# Designing an antibody against Receptor-like protein 32

The target is Receptor-like protein 32 from Cardamine amara subsp. amara, possibly just one domain of it.

Target sequence: MSSLSKLEFFYAQDNSFTGTFPSSLLTIPSLTYINLAGNQLNGTLEFGNISSSSKLESLALGNNNFIGPIPKSISKLVNLETLDLSHCNTQGSVDFSIFSHLKLLKYLQLSHLSTTTTFELNGILSCFKSLYKLDLSGNHV

Starting antibody Fv, numbered sequentially along each chain: VH: QVQLQESGPGLVAPSQSLSITCTVSGFSLTGYAINWVRQPPGKGLEWLGMILPDGNTNYNSALKSRLSISKDNSKSQVFLKMNSLHTDDTARYYCARRYLRGYEYWGQGTTLTVSS VL: DIVLTQSPASLSASVGETVTITCRASGNIVNVLAWYQQKQGKSPQLLVYYASTLADGVPSRFSGSGSGTQYSLKINSLQPDDFGSYYCQHISLHSHTFGGGTKLEIK

Computed backbone of the complex, before any changes:
Amino acid sequence: MSSLSKLEFFYAQDNSFTGTFPSSLLTIPSLTYINLAGNQLNGTLEFGNISSSSKLESLALGNNNFIGPIPKSISKLVNLETLDLSHCNTQGSVDFSIFSHLKLLKYLQLSHLSTTTTFELNGILSCFKSLYKLDLSGNHV
Amino acid sequence: QVQLQESGPGLVAPSQSLSITCTVSGFSLTGYAINWVRQPPGKGLEWLGMILPDGNTNYNSALKSRLSISKDNSKSQVFLKMNSLHTDDTARYYCARRYLRGYEYWGQGTTLTVSS
Amino acid sequence: DIVLTQSPASLSASVGETVTITCRASGNIVNVLAWYQQKQGKSPQLLVYYASTLADGVPSRFSGSGSGTQYSLKINSLQPDDFGSYYCQHISLHSHTFGGGTKLEIK
């Protein structure tokens, strides 16, 4: 990974990749954009060891087959501005408090999650004062 | 060695369109975002827009309706186009390579004068 | 969108002095702030990013600091080559905002 210390952009969207989320990407401190949307990634979404100096701004993981909850460790991505987990198989209630430390977050795309995914709308609005866009369409609210 | 160089028409009449080319060397446009910035005479810097390695663009919202940024990766060129020029568009125009949340390399800039 | 207010707008100082330039953001920018030097007739050059990280080749007499909405660039032991304009910048995915600039002149 030391040879990737300058890598800023990882674009691999709209392929047929399988397996779990490659959490080793989050150990690269210079990485600012990850787009793995439109693949067949599966399993529980796990971020592993996130670099303490992570610069990640955009994480696009939509249209994949992830299951389970959104990991609490997302709160470590303090520079994150855009998160897309739309059209995935995420299950259970989404705990929006995991986003409360993400002061730069502007765009949160959580549309068309699993039919078992639920949201409590009243709690959502109290967590976000700086979002530009919150998309929960196609869910059970 | 990383280099960026802008080239443009120099002088244009009002209501016409601008086309400026940023030619890069020492790196691939598939790995870096390129930003456009202008500076009117005696004034500060104003961001115009950017093009990401995948070709997606973002623009200054105040100018969005008049701007278009595109690139040709194989020719190592980025293009800025601006329509409906007026005298307030007179400025030095720069392209810059972004690294993280800073612009680490800048072109020398090219001056555009909008005058009848 | 974030608005950056630089102060002072202009400043006179002698070689060897220490100066501080400030940049105030309209909202918390979480240390996402860069500083640039622009000499007369030249392109801007990156000095600092992420509030306090010096860019490659920048002398250690330059230092950035701050958090939240308040940021500063300090220049110790001014050299003749340090005179010019200084700009702060905040970069977000949809908006890149520069401060109004600070002109540093020889006294």
């Amino acid at each position: 990974m030391s040879s990737l210390s300058k890598l800023e952009f990882f674009y691999a969207q709209d392929n047929s990749f399988t397996g779990t989320f490659p959490s080793s990407l989050l150990t690269i401190p210079s990485l600012t954009y990850i787009n793995l949307a439109g693949n067949q990634l599966n399993g529980t979404l796990e971020f592993g060891n996130i670099s303490s100096s992570s610069k990640l701004e955009s994480l696009a993981l939509g249209n994949n087959n992830f299951i389970g909850p959104i990991p609490k460790s997302i709160s470590k991505l303090v520079n994150l501005e855009t998160l897309d987990l739309s059209h995935c198989n995420t299950q259970g209630s989404v705990d929006f408090s995991i986003f409360s430390h993400l002061k730069l977050l502007k765009y949160l795309q959580l549309s068309h999650l699993s039919t078992t995914t639920t949201f409590e709308l009243n709690g959502i609005l109290s967590c976000f004062k700086s979002l530009y866009k919150l998309d929960l369409s196609g869910n059970h609210v | 060695q990383v280099q960026l160089q802008e080239s443009g028409p120099g002088l244009v009449a009002p209501s016409q369109s601008l086309s400026i080319t940023c030619t890069v060397s020492g790196f691939s446009l598939t790995g870096y975002a390129i930003n456009w910035v202008r500076q009117p005479p005696g004034k500060g810097l104003e961001w115009l827009g950017m093009i990401l390695p995948d070709g997606n663009t973002n623009y200054n919202s105040a100018l969005k309706s008049r701007l278009s940024i595109s690139k040709d990766n194989s020719k190592s060129q980025v293009f800025l186009k601006m329509n409906s020029l007026h005298t307030d568009d007179t400025a030095r125009y720069y392209c810059a390579r972004r690294y993280l949340r800073g612009y680490e390399y800048w072109g020398q800039g090219t001056t555009l004068t909008v005058s009848s | 969108d974030i608005v950056l207010t630089q102060s002072p707008a202009s400043l006179s100082a002698s070689v060897g002095e220490t100066v501080t330039i400030t940049c105030r953001a309209s909202g918390n920018i979480v240390n996402v702030l860069a500083w640039y030097q622009q000499k007369q007739g030249k392109s801007p050059q990156l000095l600092v990013y992420y509030a306090s990280t010096l860019a490659d080749g920048v002398p250690s007499r330059f230092s950035g600091s701050g958090s939240g909405t308040q940021y500063s660039l300090k220049i110790n032991s001014l050299q003749p080559d340090d005179f010019g304009s200084y700009y702060c910048q905040h970069i977000s995915l949809h908006s890149h905002t520069f401060g109004g600039g600070t002109k540093l002149e020889i006294k």

All structures and binding effects here are computed, not measured.

## Light CDR-L1 and CDR-L2

Round 1 combines light I29V and light Y50V, and the predicted effect is strongly negative. In the parent sequence, light I29 only grazes target L104, while light Y50 rests against target K55. The variant cannot be placed reliably on the target. Valine may be too short to replace a ring lying along a lysine side chain, but either change could be responsible.

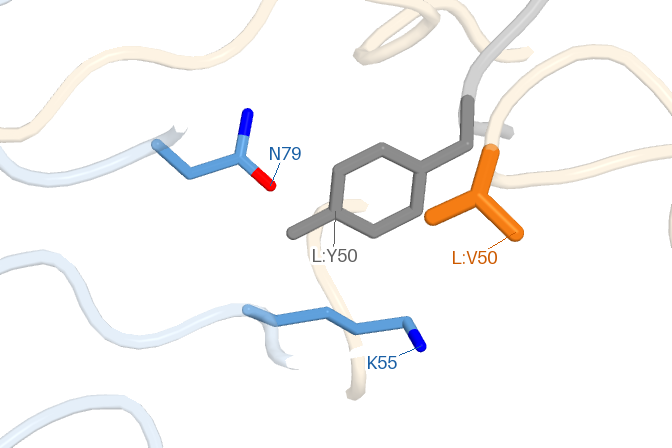
Light Y50V near target K55 and N79, with the old side chain gray, the new one orange and target residues blue. In every panel, a dashed line is a polar contact in that particular model; only those that persist from model to model count as bonds in the text.

## Around heavy CDR-H3

With heavy R98L and heavy Y99W, round 2 is expected to be a much weaker binder. Heavy R98 forms a salt bridge with target E57, and heavy Y99 lies against target E8. Leucine cannot pair with a carboxylate, and tryptophan needs more room than tyrosine. Both are plausible costs, though the variant's binding geometry is too uncertain to tell.

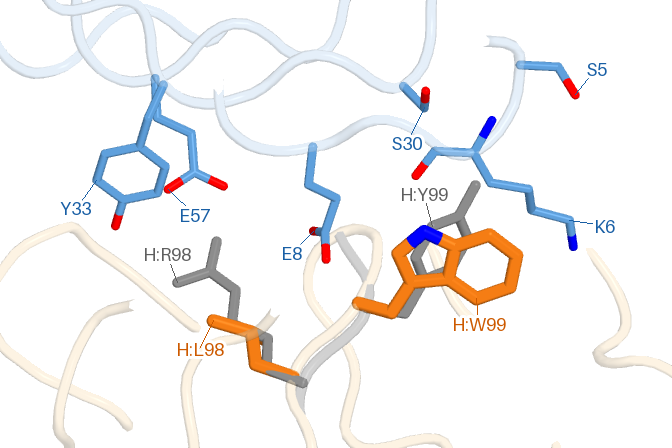
Heavy R98L and Y99W, overlaid on the earlier pose, with target S5, K6, E8, S30, Y33 and E57.

Round 3 tries heavy R98H with light N28E, and the modelled interaction gets far weaker. Histidine is shorter than arginine and mostly neutral, so it is probably a poor partner for target E57. Light N28 only brushes target K103 and L104 in the parent. No dependable pose emerges to show the new contacts.

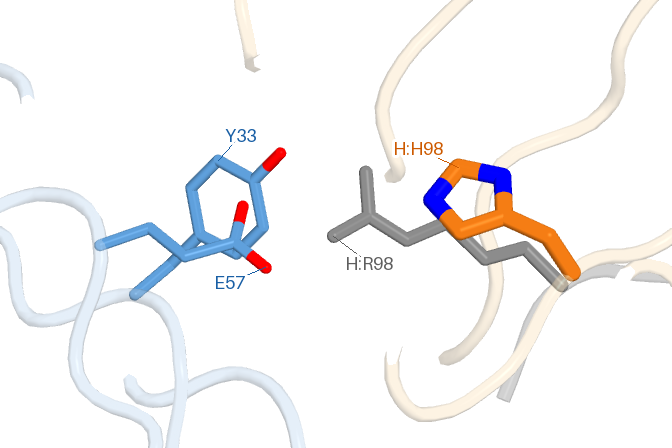
Heavy R98H beside target Y33 and E57.

Heavy R98S and light Y50W, in round 4, are predicted to weaken binding sharply. Serine lacks the reach and charge for the bridge to target E57, while tryptophan enlarges the ring beside target K55. The placement is again unreliable. Loss of heavy R98 is a recurring suspect, but it has always come with another change.

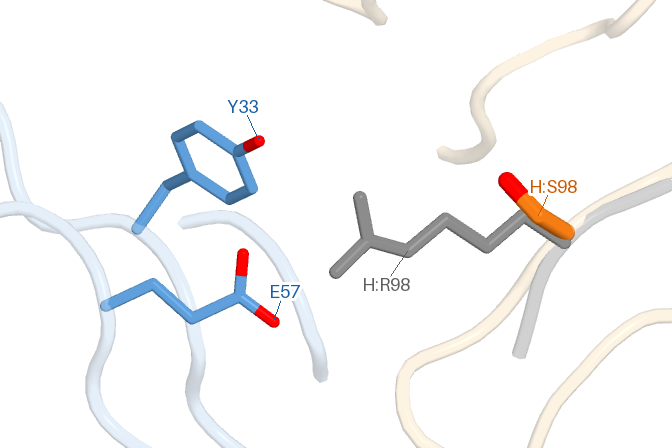
Heavy R98S, overlaid on the earlier pose, near target Y33 and E57.

## Heavy CDR-H2, light CDR-L3 and the loop between them

Round 5 introduces heavy N56I and light I91S, and the predicted effect is positive. Heavy position 56 makes no lasting target contact before or after, and light position 91 stays at the fringe of target E81. The gains appear elsewhere: heavy R98 hydrogen-bonds to target Y33, and heavy Y99 to the backbone of target K6. The loops may settle differently, though neither change can be credited alone. This variant becomes the parent sequence.

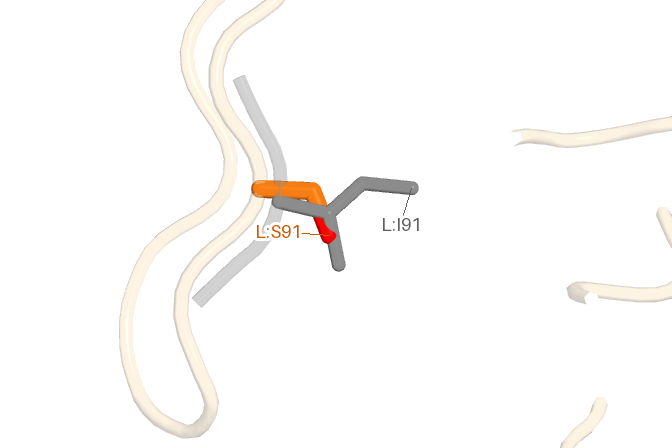
Light I91S, with no target residue close enough to be drawn.

Round 6, with heavy R98N and heavy R101T, is far inferior by the score. Heavy R101 lies along target E57, forms salt bridges with target E57 and E81, and hydrogen-bonds to the backbone of target N79. Heavy R98 engages target E57 and Y33. The variant has no trustworthy pose, plausibly because short, neutral side chains leave this acidic patch without its positive partners.

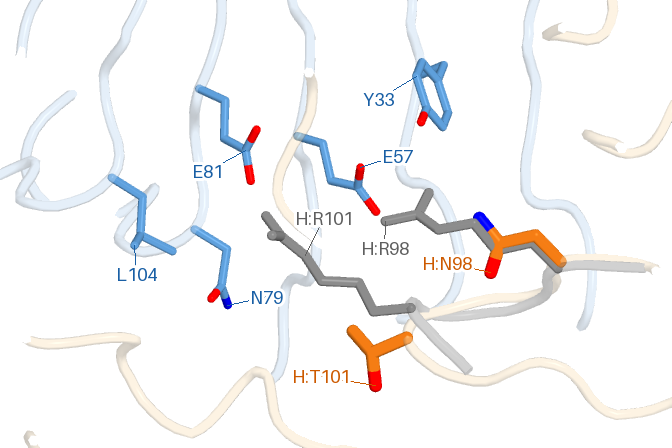
Heavy R98N and R101T, overlaid on the earlier pose, with target Y33, E57, N79, E81 and L104.

For heavy L52W, in round 7, the modelled interaction gets much weaker. Tryptophan touches target F9 and Y33, just as leucine does. Nearby, heavy R98 gains a salt bridge with target E8 but loses its hydrogen bond to target Y33, and heavy Y99 loses its bond to the target K6 backbone. The bulky ring may displace its neighbours, although these shifts do not clearly explain so large a drop.

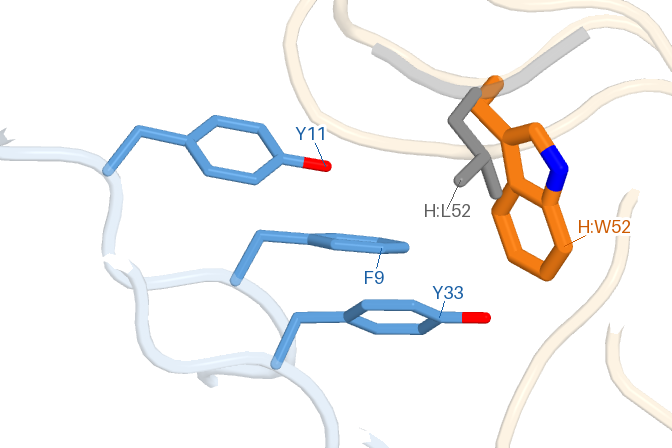
Heavy L52W among target F9, Y11 and Y33.

Round 8 makes the single change light H94F, which is predicted to strengthen binding. Histidine sits against target Y107, whereas phenylalanine meets target T82, K106 and Y132. A less polar ring probably suits the threonine methyl, the lysine's carbon chain and the tyrosine ring. Heavy Y99 loses packing against target K6, and heavy R98 loses its hydrogen bond to target Y33, so that bond appears dispensable. Light F94 joins the parent sequence.

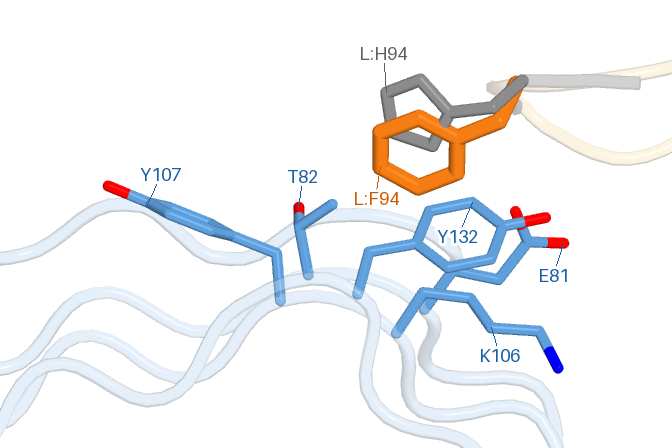
Light H94F with target E81, T82, K106, Y107 and Y132.

## Heavy CDR-H1, CDR-H3 and the light-chain rim

Heavy I34L and heavy Y99F come together in round 9, giving what is expected to be a stronger binder. Heavy position 34 has no persistent target contact with either side chain. At heavy position 99, tyrosine touches target E8 and hydrogen-bonds to the target K6 backbone. Phenylalanine gives up that bond and nestles against target K6, E8 and S30. Close packing may matter more here than the hydroxyl, but heavy L34 could also contribute indirectly. Both changes are carried forward.

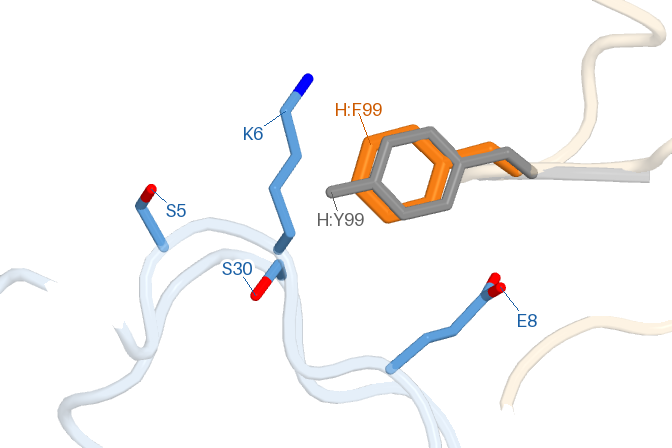
Heavy Y99F next to target S5, K6, E8 and S30.

Round 10 tests light Y50W alone, and the predicted effect is negative. Tryptophan keeps the contact with target K55 and also reaches target N79. Meanwhile, target K103 loses its contact with light V30 and gains one with light N28. The larger ring may nudge the neighbouring loop out of its preferred position, despite touching more of the target itself.

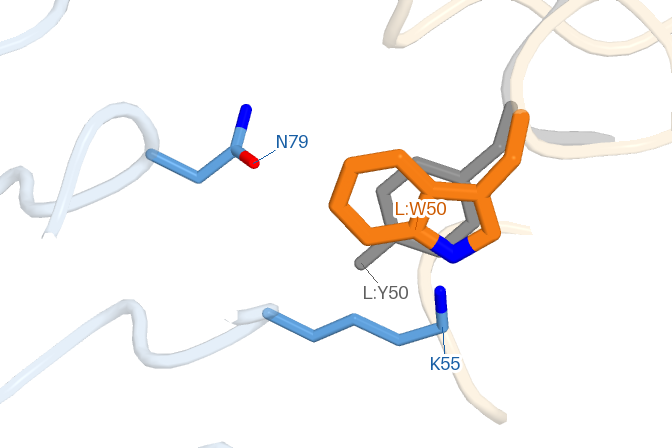
Light Y50W alongside target K55 and N79.

Pairing heavy R101G with light N28E in round 11 is predicted to weaken binding. Glycine loses all of the arginine's contacts with target E57, E81 and N79. Light E28 now leans on target K103, light V30 lets go of it, and light L93 picks up target S58. The lost salt bridges are the likeliest cost, though the paired change prevents a firm assignment.

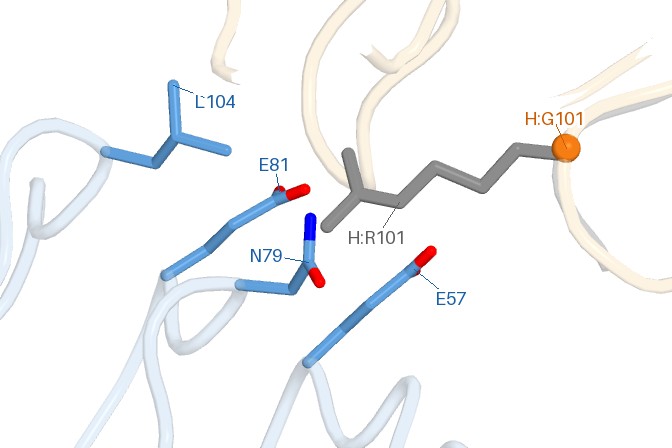
Heavy R101G facing target E57, N79, E81 and L104.

## The aromatic strands and the CDR1 loops

Heavy P53L makes round 12 far inferior by the score. Proline sits against the rings of target F9 and Y11, while the leucine variant finds no well-defined placement. Proline is compact and restricts the backbone, so it may both fit this surface and hold CDR-H2 in shape.

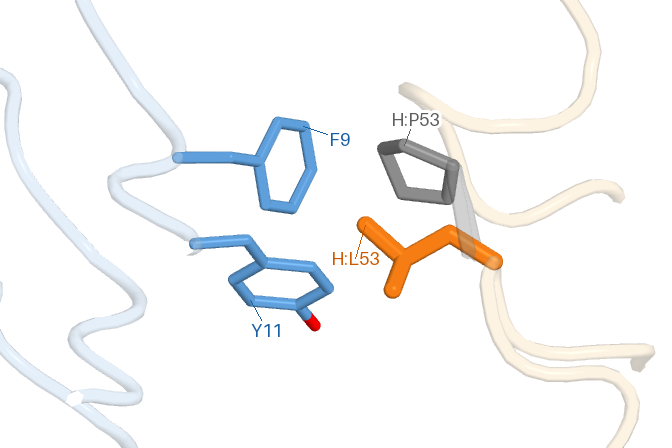
Heavy P53L by target F9 and Y11.

In round 13, heavy Y32D and light N28D are applied, and the modelled interaction gets weaker. Heavy Y32 only skims target K6 and F9, but aspartate puts a negative charge near target E8. Light D28 moves into contact with target K103 and forms a salt bridge with it. Repulsion on the heavy side may outweigh that attraction, though neither change is tested alone.

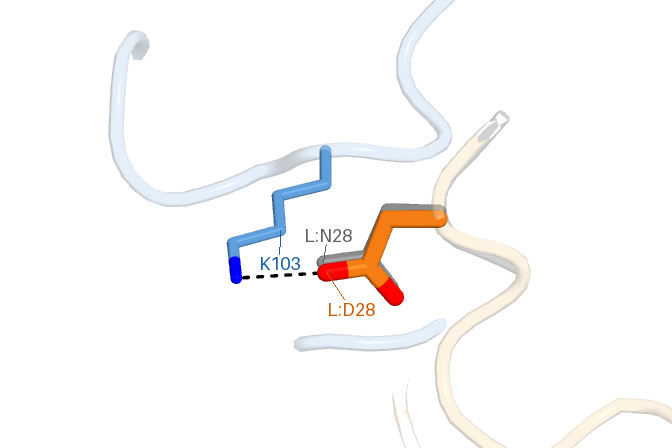
Light N28D beside target K103.

Round 14 brings in heavy G31T and light V30P, and the result is expected to be a much weaker binder. Heavy position 31 stays at the edge of target F9, but heavy P53 loses contact with target Y11. Light P30 keeps valine's contacts with target K103 and L104 while dropping target V78. Replacing glycine and introducing proline both restrict the backbone, so either loop could be distorted.

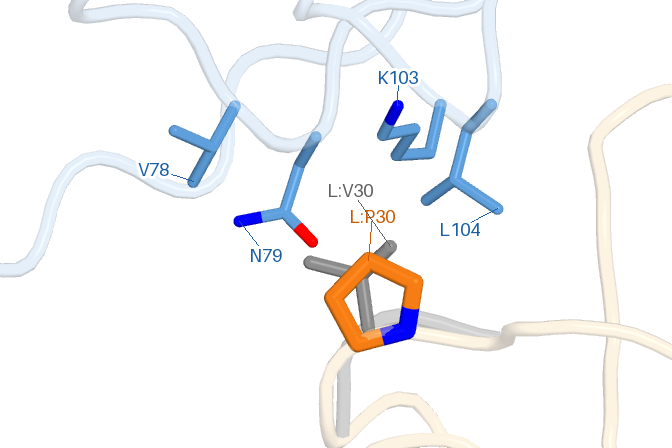
Light V30P with target V78, N79, K103 and L104.

## The resulting design and what the target wants

The best design is the parent sequence from round 9, which is far superior to the start by the score and has a confidently predicted interface. It carries heavy I34L, N56I and Y99F, with light I91S and H94F.

Final sequence: VH: QVQLQESGPGLVAPSQSLSITCTVSGFSLTGYALNWVRQPPGKGLEWLGMILPDGITNYNSALKSRLSISKDNSKSQVFLKMNSLHTDDTARYYCARRFLRGYEYWGQGTTLTVSS VL: DIVLTQSPASLSASVGETVTITCRASGNIVNVLAWYQQKQGKSPQLLVYYASTLADGVPSRFSGSGSGTQYSLKINSLQPDDFGSYYCQHSSLFSHTFGGGTKLEIK

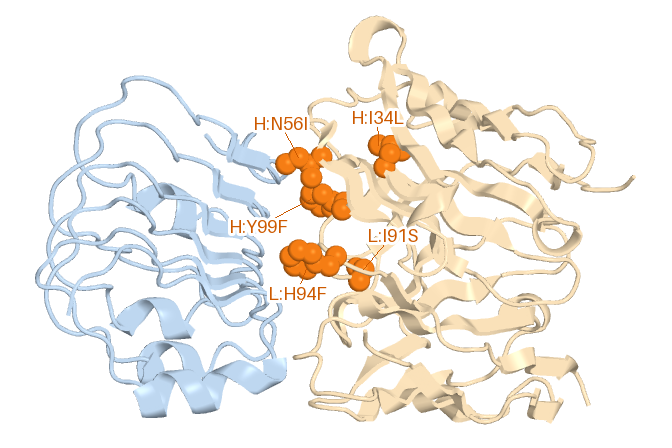
The whole final complex, with the target pale blue, the binder pale orange and side chains that differ from the start as orange spheres.

The predictions favor long, positive side chains over target E57 and E81, supplied by heavy R98 and R101. Every variant lacking either arginine fares worse, although each also carries a second change. Backbone hydrogen bonds from heavy L100 to target E8 and from light L93 to target E81 persist from start to finish.

Around this charged centre, the predictions favor nonpolar or aromatic side chains of moderate size. Heavy L52 and P53 suit the surface at target F9 and Y11, light Y50 suits target K55, and light V30 covers target V78, K103 and L104. Phenylalanine is favored at light position 94, against target T82, K106 and Y132, and less certainly at heavy position 99, against target K6, E8 and S30.

The clearest changes to avoid are tryptophan at heavy position 52 or light position 50, and leucine in place of heavy P53. Paired changes also argue, more tentatively, against negative charge near target E8 and against restricting the backbone at heavy position 31 or light position 30.